# Mutating an antibody Fv against the ribonuclease P protein component

Target, the ribonuclease P protein component: MKNFDKFSTNEEFSSVYKVGKKWHCEGVIIFYLNSYEKKIAVVASKKVGKAVVRNRSKRILRALFAKFERYLQDGKYIFVAKNEITELSFSRLEKNLKWGLKKLECFK

Starting Fv, with each chain numbered sequentially: VH: EVQLQQSGAEVVRSGASVKLSCTASGFDVDDLVVHWVKQRPEKGLEWIGWIFTSIGTIYVPKFQGKATMTADTSSNTAYLQLSSLTSEDTAVYYCNADDIFSKEYLDYWGQGTLVTVSA VL: DIVMTQSQKFMSTSVGDRVSITCKASQNINNYLAWYQQKPGQSPKLMIYSASTRATGVPDRFTGSGSGTDFTLTISNMQSEDLADYFCQQYYSPPFTFGAGTKLELK

Predicted structure:
């Protein structure tokens, strides 16, 4: 959270979503683009639910990112909440994210 | 099953504005990255930009001030507004959408809207 | 802006031929290249993405190859329904530019 900033431009988001590595986990999609910059964006599908549910899901993903961020490589990350996220416990979602980040080779 | 339905052909005067629509079915427009593409026979395909309501818009510099992209969740419709029309704006305009949430590479096109700018 | 060049505007061909359409990028775009087919009065249809991956439902006779700056769409055993305009597009960096197109025509 303190070590990673929000995306500064929509072009940054476009680059990560188009050319970044992608991993689908239950409840979440991870995009990663190798970069000297340290950036994070969180989005939620409308399929997750109403705005209150989507905002809560995004807060959960930001909290999980904050738990991992000091162990992560520099780069640009997008976390996407999928519809399954509402059925997952925090610990299961954490396990899914850790596995996905490992598969994308994002840990130092 | 997924369709992008565009509004009908427009004949408009030079100097006026026009607003084109692209209505999604089978998907929520807020979950789509909606691209707009201009096509003239002699100029080919020109990418205008994209809109993704969670993030914002990108415009190619030549279309800054000419084109305005918006989306309306209640009608499930993306819009392209073209202002200060000239003969150079006569073209077919396509909406094209990515579903960023799909495992599959999905690429959907509307049928196109012909805009004709008259003197 | 990344310029996408399709040097042949027209190509004459016959049913059954092997046809190769080329596209050159003005800078390295890795494999972030798509090929589109467009028939008269229709919207573009995605044929190939990531330089060499066929989109769902695209026949095996369509193959994409190349990386970096030089790319090729090859149609083996050309069919009459393959007569169309073909465009490359880079999606490496905005703006996502298109080539000018190559129109396949019957000899």
């Amino acid at each position: 959270m303190k070590n990673f900033d929000k995306f500064s431009t929509n072009e940054e988001f476009s680059s990560v979503y188009k050319v970044g590595k992608k991993w689908h986990c239950e409840g979440v999609i991870i995009f990663y683009l190798n970069s000297y910059e340290k950036k994070i964006a969180v989005v939620a599908s409308k399929k997750v639910g109403k705005a209150v549910v989507r905002n809560r899901s995004k807060r959960i993903l930001r909290a999980l990112f904050a738990k991992f961020e000091r162990y992560l490589q520099d780069g640009k990350y997008i976390f996407v909440a999928k519809n399954e996220i509402t059925e997952l416990s925090f610990s299961r979602l954490e396990k899914n994210l850790k596995w996905g980040l490992k598969k994308l080779e994002c840990f130092k | 099953e997924v369709q992008l339905q565009q509004s009908g052909a427009e004949v408009v005067r030079s100097g006026a504005s026009v607003k084109l629509s692209c209505t999604a079915s089978g998907f929520d427009v807020d979950d789509l990255v909606v691209h707009w593409v201009k096509q003239r026979p002699e100029k080919g395909l020109e990418w205008i930009g994209w809109i993704f309501t969670s993030i914002g818009t990108i415009y190619v510099p030549k279309f800054q001030g000419k084109a305005t992209m918006t989306a309306d969740t209640s009608s499930n419709t993306a819009y392209l507004q073209l202002s200060s029309l000239t003969s150079e704006d006569t073209a077919v305009y396509y909406c094209n959408a990515d579903d960023i949430f799909s495992k599959e590479y999905l690429d959907y096109w509307g049928q196109g809207t012909l805009v004709t700018v008259s003197a | 802006d990344i310029v996408m060049t399709q040097s042949q505007k027209f190509m004459s061909t016959s049913v059954g031929d092997r046809v190769s359409i080329t596209c050159k990028a003005s800078q390295n775009i890795n494999n972030y290249l798509a090929w589109y087919q467009q028939k008269p009065g229709q919207s573009p249809k995605l044929m190939i993405y990531s330089a060499s991956t066929r989109a769902t439902g695209v026949p095996d006779r369509f193959t994409g190859s190349g990386s970096g700056t030089d790319f090729t769409l090859t149609i083996s055993n050309m069919q009459s329904e393959d007569l169309a305009d073909y465009f490359c597009q880079q999606y490496y960096s905005p703006p996502f530019t298109f080539g000018a197109g190559t129109k396949l025509e019957l000899k």

All structures and binding outcomes here were computational predictions, and none was measured in an experiment.

## Methionine in place of VH Asp98, aspartate in place of VL Tyr91

With methionine and aspartate introduced together, the modelled interaction got far weaker. VH Asp98 had hydrogen-bonded to target Tyr17 and formed a salt bridge with target Lys18, against which VL Tyr91 also lay. Methionine cannot pair with a charge, but this design could not be placed reliably, and neither mutation could be blamed alone. The starting Fv remained the template, the best design so far.

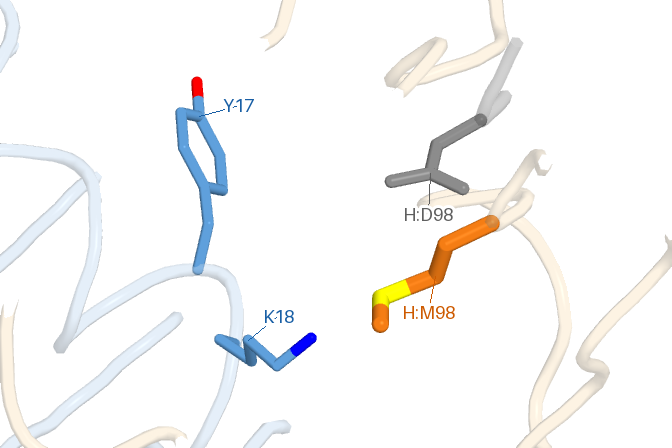
Methionine (new, orange) in place of VH Asp98 (old, gray), with target Tyr17 and Lys18 in blue. Throughout, dashed lines are the polar contacts of just the one model drawn; a bond that most other predictions lack is treated as absent in the text.

## Methionine in place of VL Tyr32

Methionine at VL 32 was predicted to be deleterious. It still touched target Val19 but lost the tyrosine's hydrogen bond to that residue's backbone. It also exchanged a flat ring for a flexible chain, which may have fitted less well.

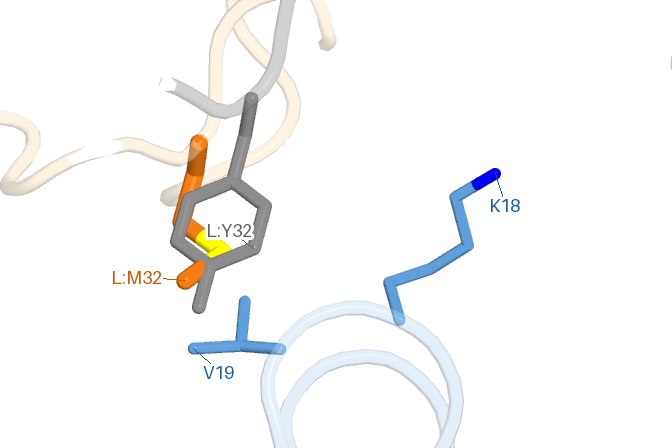
Methionine in place of VL Tyr32, beside target Lys18 and Val19.

## Glutamate in place of VH Ile55, tryptophan in place of VH Phe101

This design came out far behind in the prediction, with no dependable binding geometry. VH Ile55 had rested against target Asn10, Phe13 and Val43, and VH Phe101 against target Ser45 and Val80. Burying a charge in the first, largely nonpolar patch may have been costly, or the larger ring may have crowded the second.

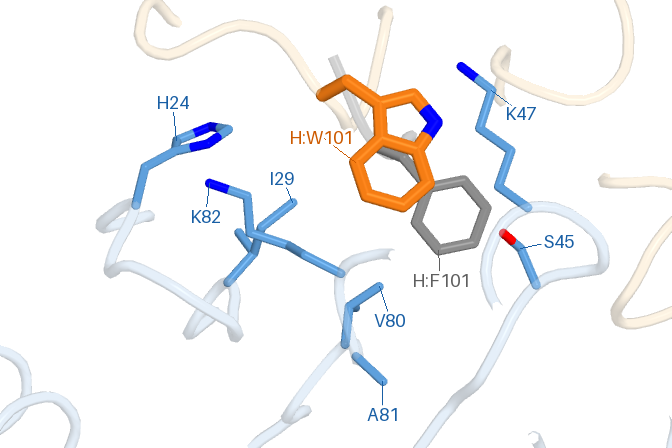
Tryptophan in place of VH Phe101, near target Ile29, Ser45 and Val80.

## Glutamate in place of VH Asp31

Glutamate at VH 31 was predicted to destabilize the complex. The aspartate had hydrogen-bonded to target Ser45 and the backbone of target Lys46. Longer by one carbon, glutamate instead formed a salt bridge with target Lys47, as did VH Asp28, while VH Asp30 lost its bridge to target Lys46. The new charge pairs apparently did not make up for the old arrangement.

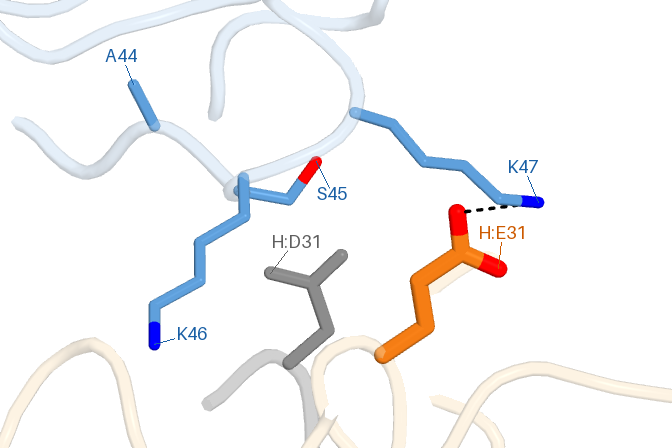
Glutamate in place of VH Asp31, with target Ser45, Lys46 and Lys47.

## Leucine in place of VH Ile55, valine in place of VL Tyr92

Leucine and valine together weakened the modelled interaction. VH Leu55 retained contact with target Phe13 and Val43 but no longer reached Asn10, suggesting that side-chain branching mattered. VL position 92 only grazed the target before and after, although its share of the loss could not be separated.

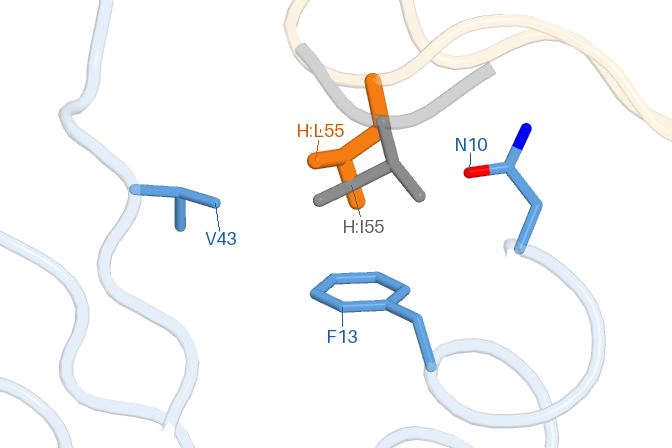
Leucine in place of VH Ile55, with target Asn10, Phe13 and Val43.

## Proline in place of VH Ser54

Proline at VH 54 was predicted to be neutral, so the template stayed unchanged. Both residues only brushed target Val43. Elsewhere, VH His35 lost its hydrogen bond to target Tyr17 without an evident net cost.

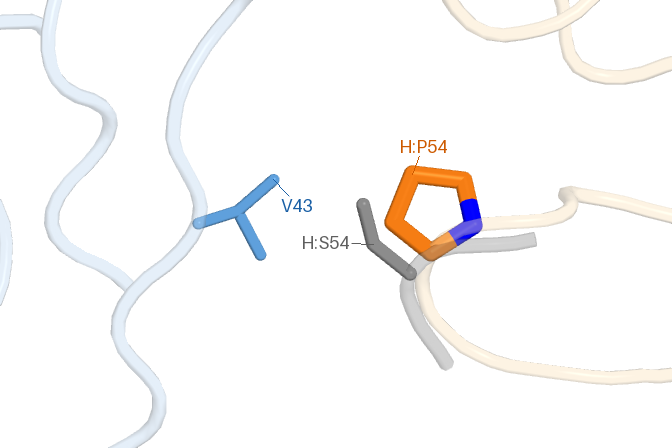
Proline in place of VH Ser54, beside target Val43.

## Asparagine in place of VH Asp31, leucine in place of VH Ile58

The prediction put this pair behind the template. VH Asn31 lacked the aspartate's hydrogen bonds to target Ser45 and Lys46, and the neighbouring salt bridge from VH Asp30 disappeared too. VH Leu58 kept contact with target Glu11, but both it and VH Ile55 lost target Asn10. Either set of losses could have been responsible.

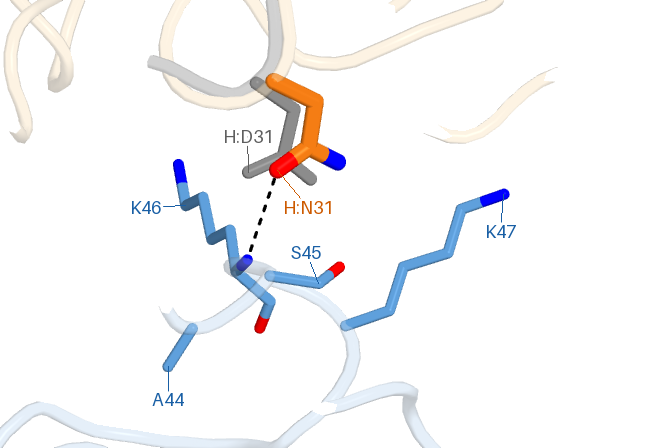
Asparagine in place of VH Asp31, with target Ser45, Lys46 and Lys47.

## Glycine in place of VH Ile55, leucine in place of VL Tyr91

These mutations were predicted to be strongly deleterious, and no trustworthy model of the complex emerged. Glycine removed the side chain that had covered target Asn10, Phe13 and Val43, and may also have loosened the loop. Leucine removed the ring beside target Lys18. Lost packing was a plausible cause at either site.

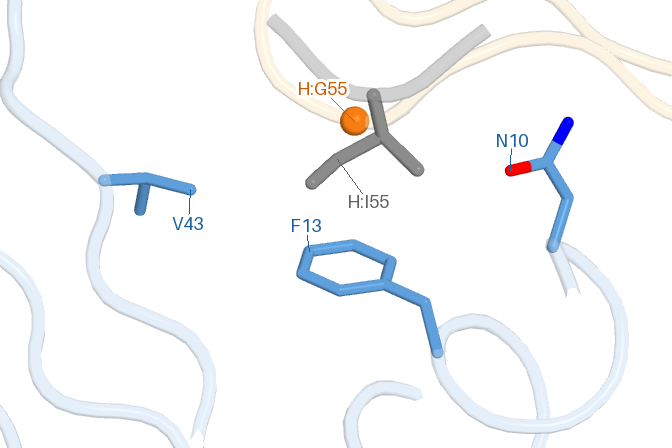
Glycine in place of VH Ile55, overlaid on the template's pose with target Asn10, Phe13 and Val43.

## Leucine in place of VH Asp28, glycine in place of VH Ser102

The modelled interaction stayed about as strong, and neither mutation was kept. VH Leu28 lay against target Lys46 as the aspartate had. VH Gly102 preserved the backbone hydrogen bond to target Lys22 and added one to His24. Such bonds need no side chain, which may explain the tolerance.

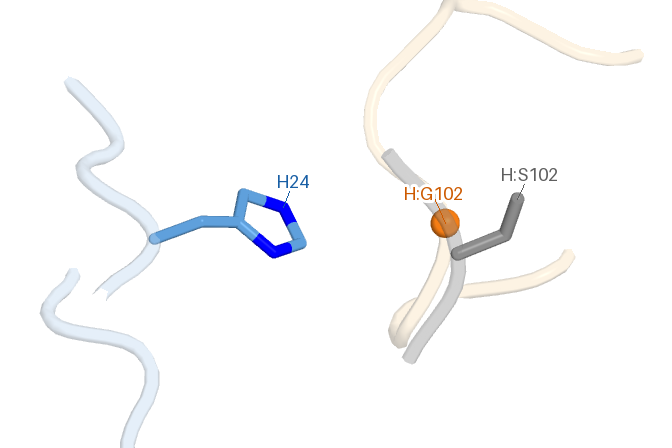
Glycine in place of VH Ser102, near target His24.

## Leucine in place of VH Trp50

Leucine at VH 50 was predicted to destabilize the complex severely. Tryptophan had lain across target Phe13 and Ser14 and hydrogen-bonded to the serine. Leucine offers neither a broad ring nor a polar group, a likely reason for the loss, though the new model was too uncertain to show contacts.

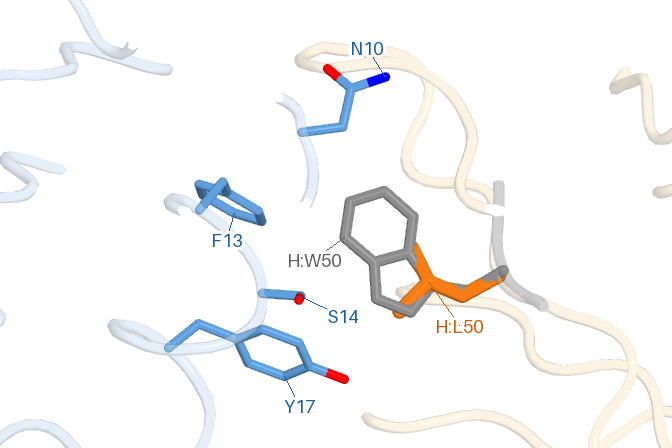
Leucine in place of VH Trp50, near target Phe13 and Ser14.

## Proline in place of VH Ser54, phenylalanine in place of VL Tyr32

This design came out ahead in the prediction and became the template. VH Pro54 again only skimmed target Val43, while VL Phe32 stayed against target Val19 without the tyrosine's hydrogen bond. Since proline alone had been neutral, the gain pointed to phenylalanine, possibly in concert with it. Methionine had lost the same bond and fared worse, suggesting that the ring mattered more than the hydroxyl.

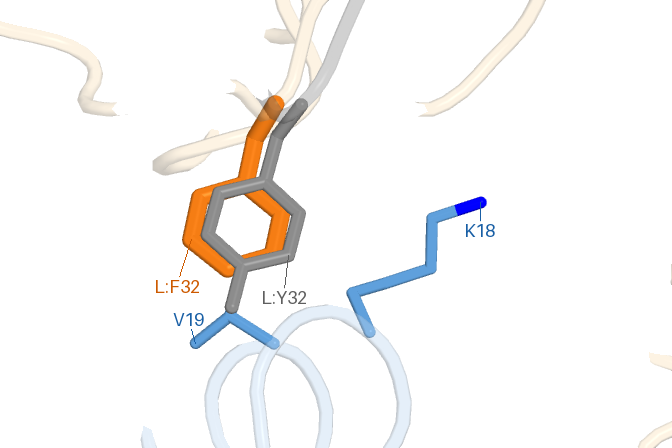
Phenylalanine in place of VL Tyr32, beside target Lys18 and Val19.

## Threonine in place of VL Pro94

Threonine at VL 94 was predicted to be beneficial and was carried forward. Proline had made only glancing contact with target Glu11, Ser14 and Ser15, and threonine did likewise with the first two. The contacts did not explain the gain.

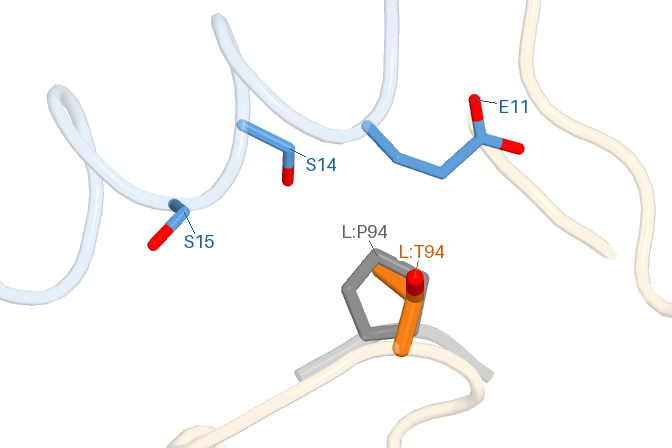
Threonine in place of VL Pro94, near target Glu11, Ser14 and Ser15.

## Glutamate in place of VH Asp31, tyrosine in place of VH Phe101

The pair came out level with the template in the prediction and was not adopted. VH Glu31 again traded target Lys46 for a salt bridge with Lys47, but this time kept the hydrogen bond to Ser45. VH Tyr101 retained target Ile29 and Val80 and lost Ser45. Glutamate alone had fallen behind earlier, so either the tyrosine or the updated template may have offset its cost.

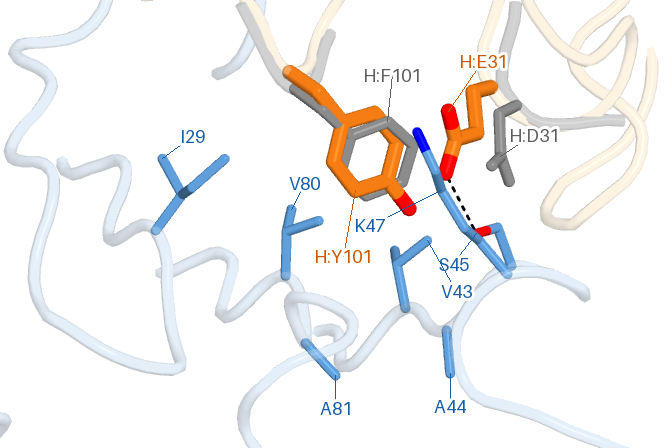
Glutamate in place of VH Asp31 and tyrosine in place of VH Phe101, with target Ile29, Ser45, Lys47 and Val80.

## Tyrosine in place of VH Trp50

With tyrosine at VH 50, the modelled interaction got much weaker. The hydrogen bond to target Ser14 survived, but contact with target Phe13 was lost, and VH Ile100 also came away from target Phe13 and Phe31. Taken with the leucine result, this suggested that tryptophan's full double ring was needed to sustain the hydrophobic cluster.

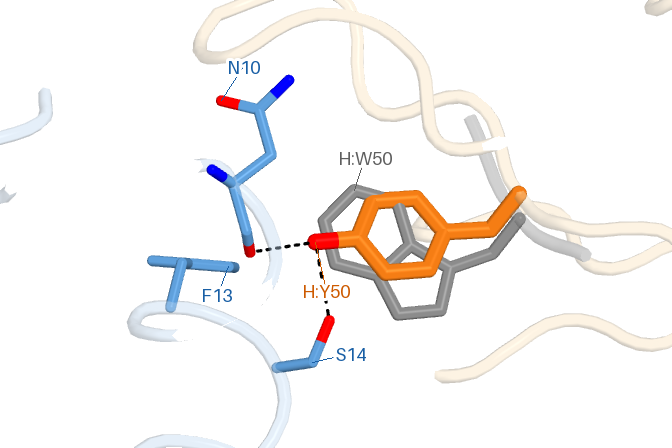
Tyrosine in place of VH Trp50, with target Asn10, Phe13 and Ser14.

## Phenylalanine in place of VH Asp30, leucine in place of VH Val33

Together these mutations were predicted to stabilize the complex, and both entered the template. VH Phe30 lay against target Lys46, while VH Asp28 took over the salt bridge to it. VH Leu33 met target Tyr17 as valine had. The added nonpolar surface may have improved packing enough to outweigh a lost backbone hydrogen bond from VH Ser102 to target His24, but neither mutation was tested alone.

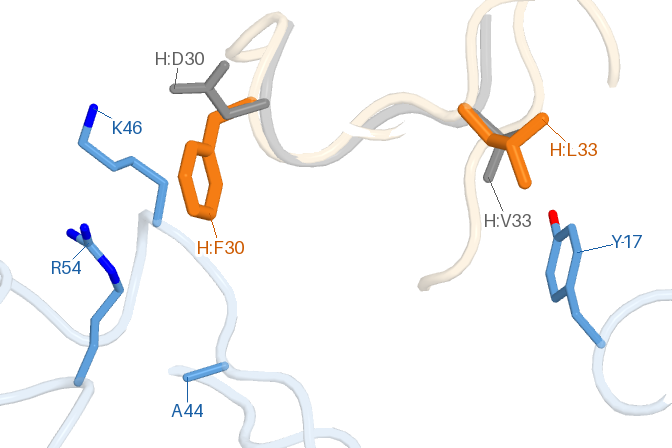
Phenylalanine in place of VH Asp30 and leucine in place of VH Val33, near target Tyr17 and Lys46.

## Phenylalanine in place of VL Tyr91

Phenylalanine at VL 91 was predicted to be neutral, and the template kept its tyrosine. Either ring rested against target Lys18, so the hydroxyl appeared dispensable. VH Asp98 lost its packing against target Tyr17 with no clear penalty.

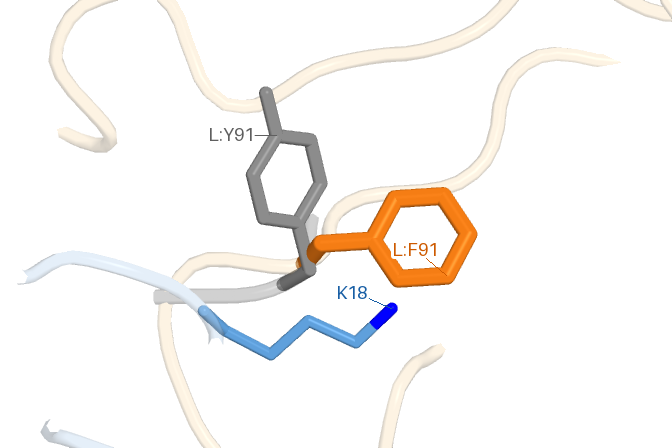
Phenylalanine in place of VL Tyr91, beside target Lys18.

## Methionine in place of VH Phe30, isoleucine in place of VH Phe101

Replacing both rings made the modelled interaction weaker. VH Met30 touched target Arg54 as well as Lys46, but VH Asp28 lost its salt bridge. VH Ile101 kept target Ile29 and reached Lys47 while giving up Ser45 and Val80, and VH Ile100 lost target Phe31. Either ring may have helped to position its neighbours.

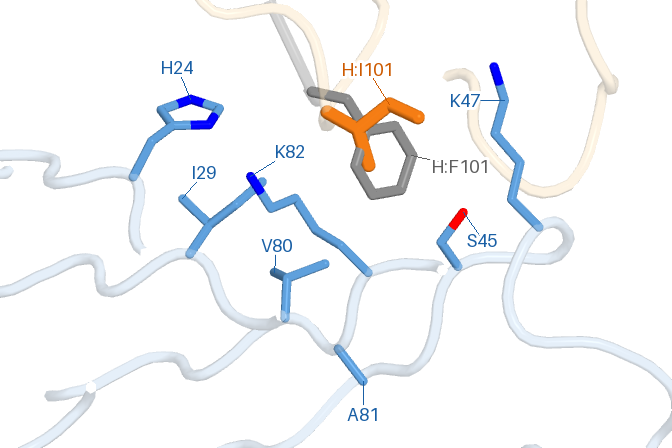
Isoleucine in place of VH Phe101, with target Ile29, Ser45, Lys47 and Val80.

## The resulting design

The best design came out far ahead of the starting Fv in the prediction. It carried phenylalanine in place of VH Asp30, leucine in place of VH Val33, proline in place of VH Ser54, phenylalanine in place of VL Tyr32 and threonine in place of VL Pro94.

Its sequence: VH: EVQLQQSGAEVVRSGASVKLSCTASGFDVFDLLVHWVKQRPEKGLEWIGWIFTPIGTIYVPKFQGKATMTADTSSNTAYLQLSSLTSEDTAVYYCNADDIFSKEYLDYWGQGTLVTVSA VL: DIVMTQSQKFMSTSVGDRVSITCKASQNINNFLAWYQQKPGQSPKLMIYSASTRATGVPDRFTGSGSGTDFTLTISNMQSEDLADYFCQQYYSTPFTFGAGTKLELK

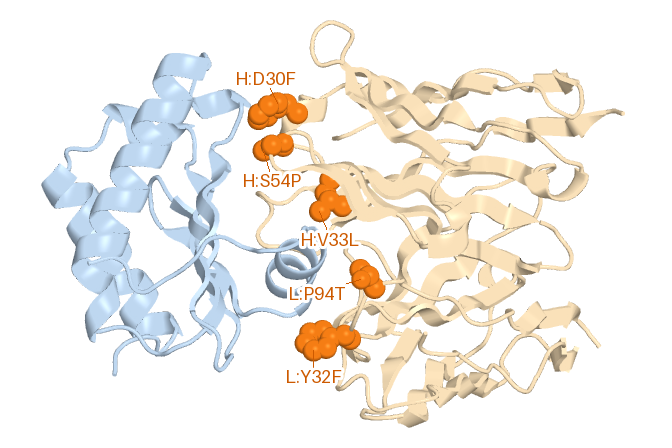
The final complex, with the target pale blue, the Fv pale orange and the mutated side chains as orange spheres.

## What this target wanted from a binder

The predictions favored close nonpolar packing around target Phe13 and Tyr17. Tryptophan at VH 50 was the clearest requirement, accompanied by VH Phe52, Ile55, Ile100 and Leu33. Aromatic rings also suited VL 32 against target Val19, VL 91 against target Lys18, and VH 101 against target Ile29 and Val80. Threonine was preferred to proline at VL 94, for reasons that remained unclear.

The favored polar contacts came from short acidic side chains: VH Asp31 at target Ser45 and Lys46, VH Asp98 at target Lys18, and VH Asp28 at target Lys46, where VH Phe30 added packing.

The predictions argued against shrinking VH Trp50, putting methionine at VL 32, or lengthening VH Asp31 on its own. Designs that replaced VH Ile55 or Asp98, or removed the ring at VH 101 or VL 91, also fell behind, although each carried a second mutation, which made those warnings less certain.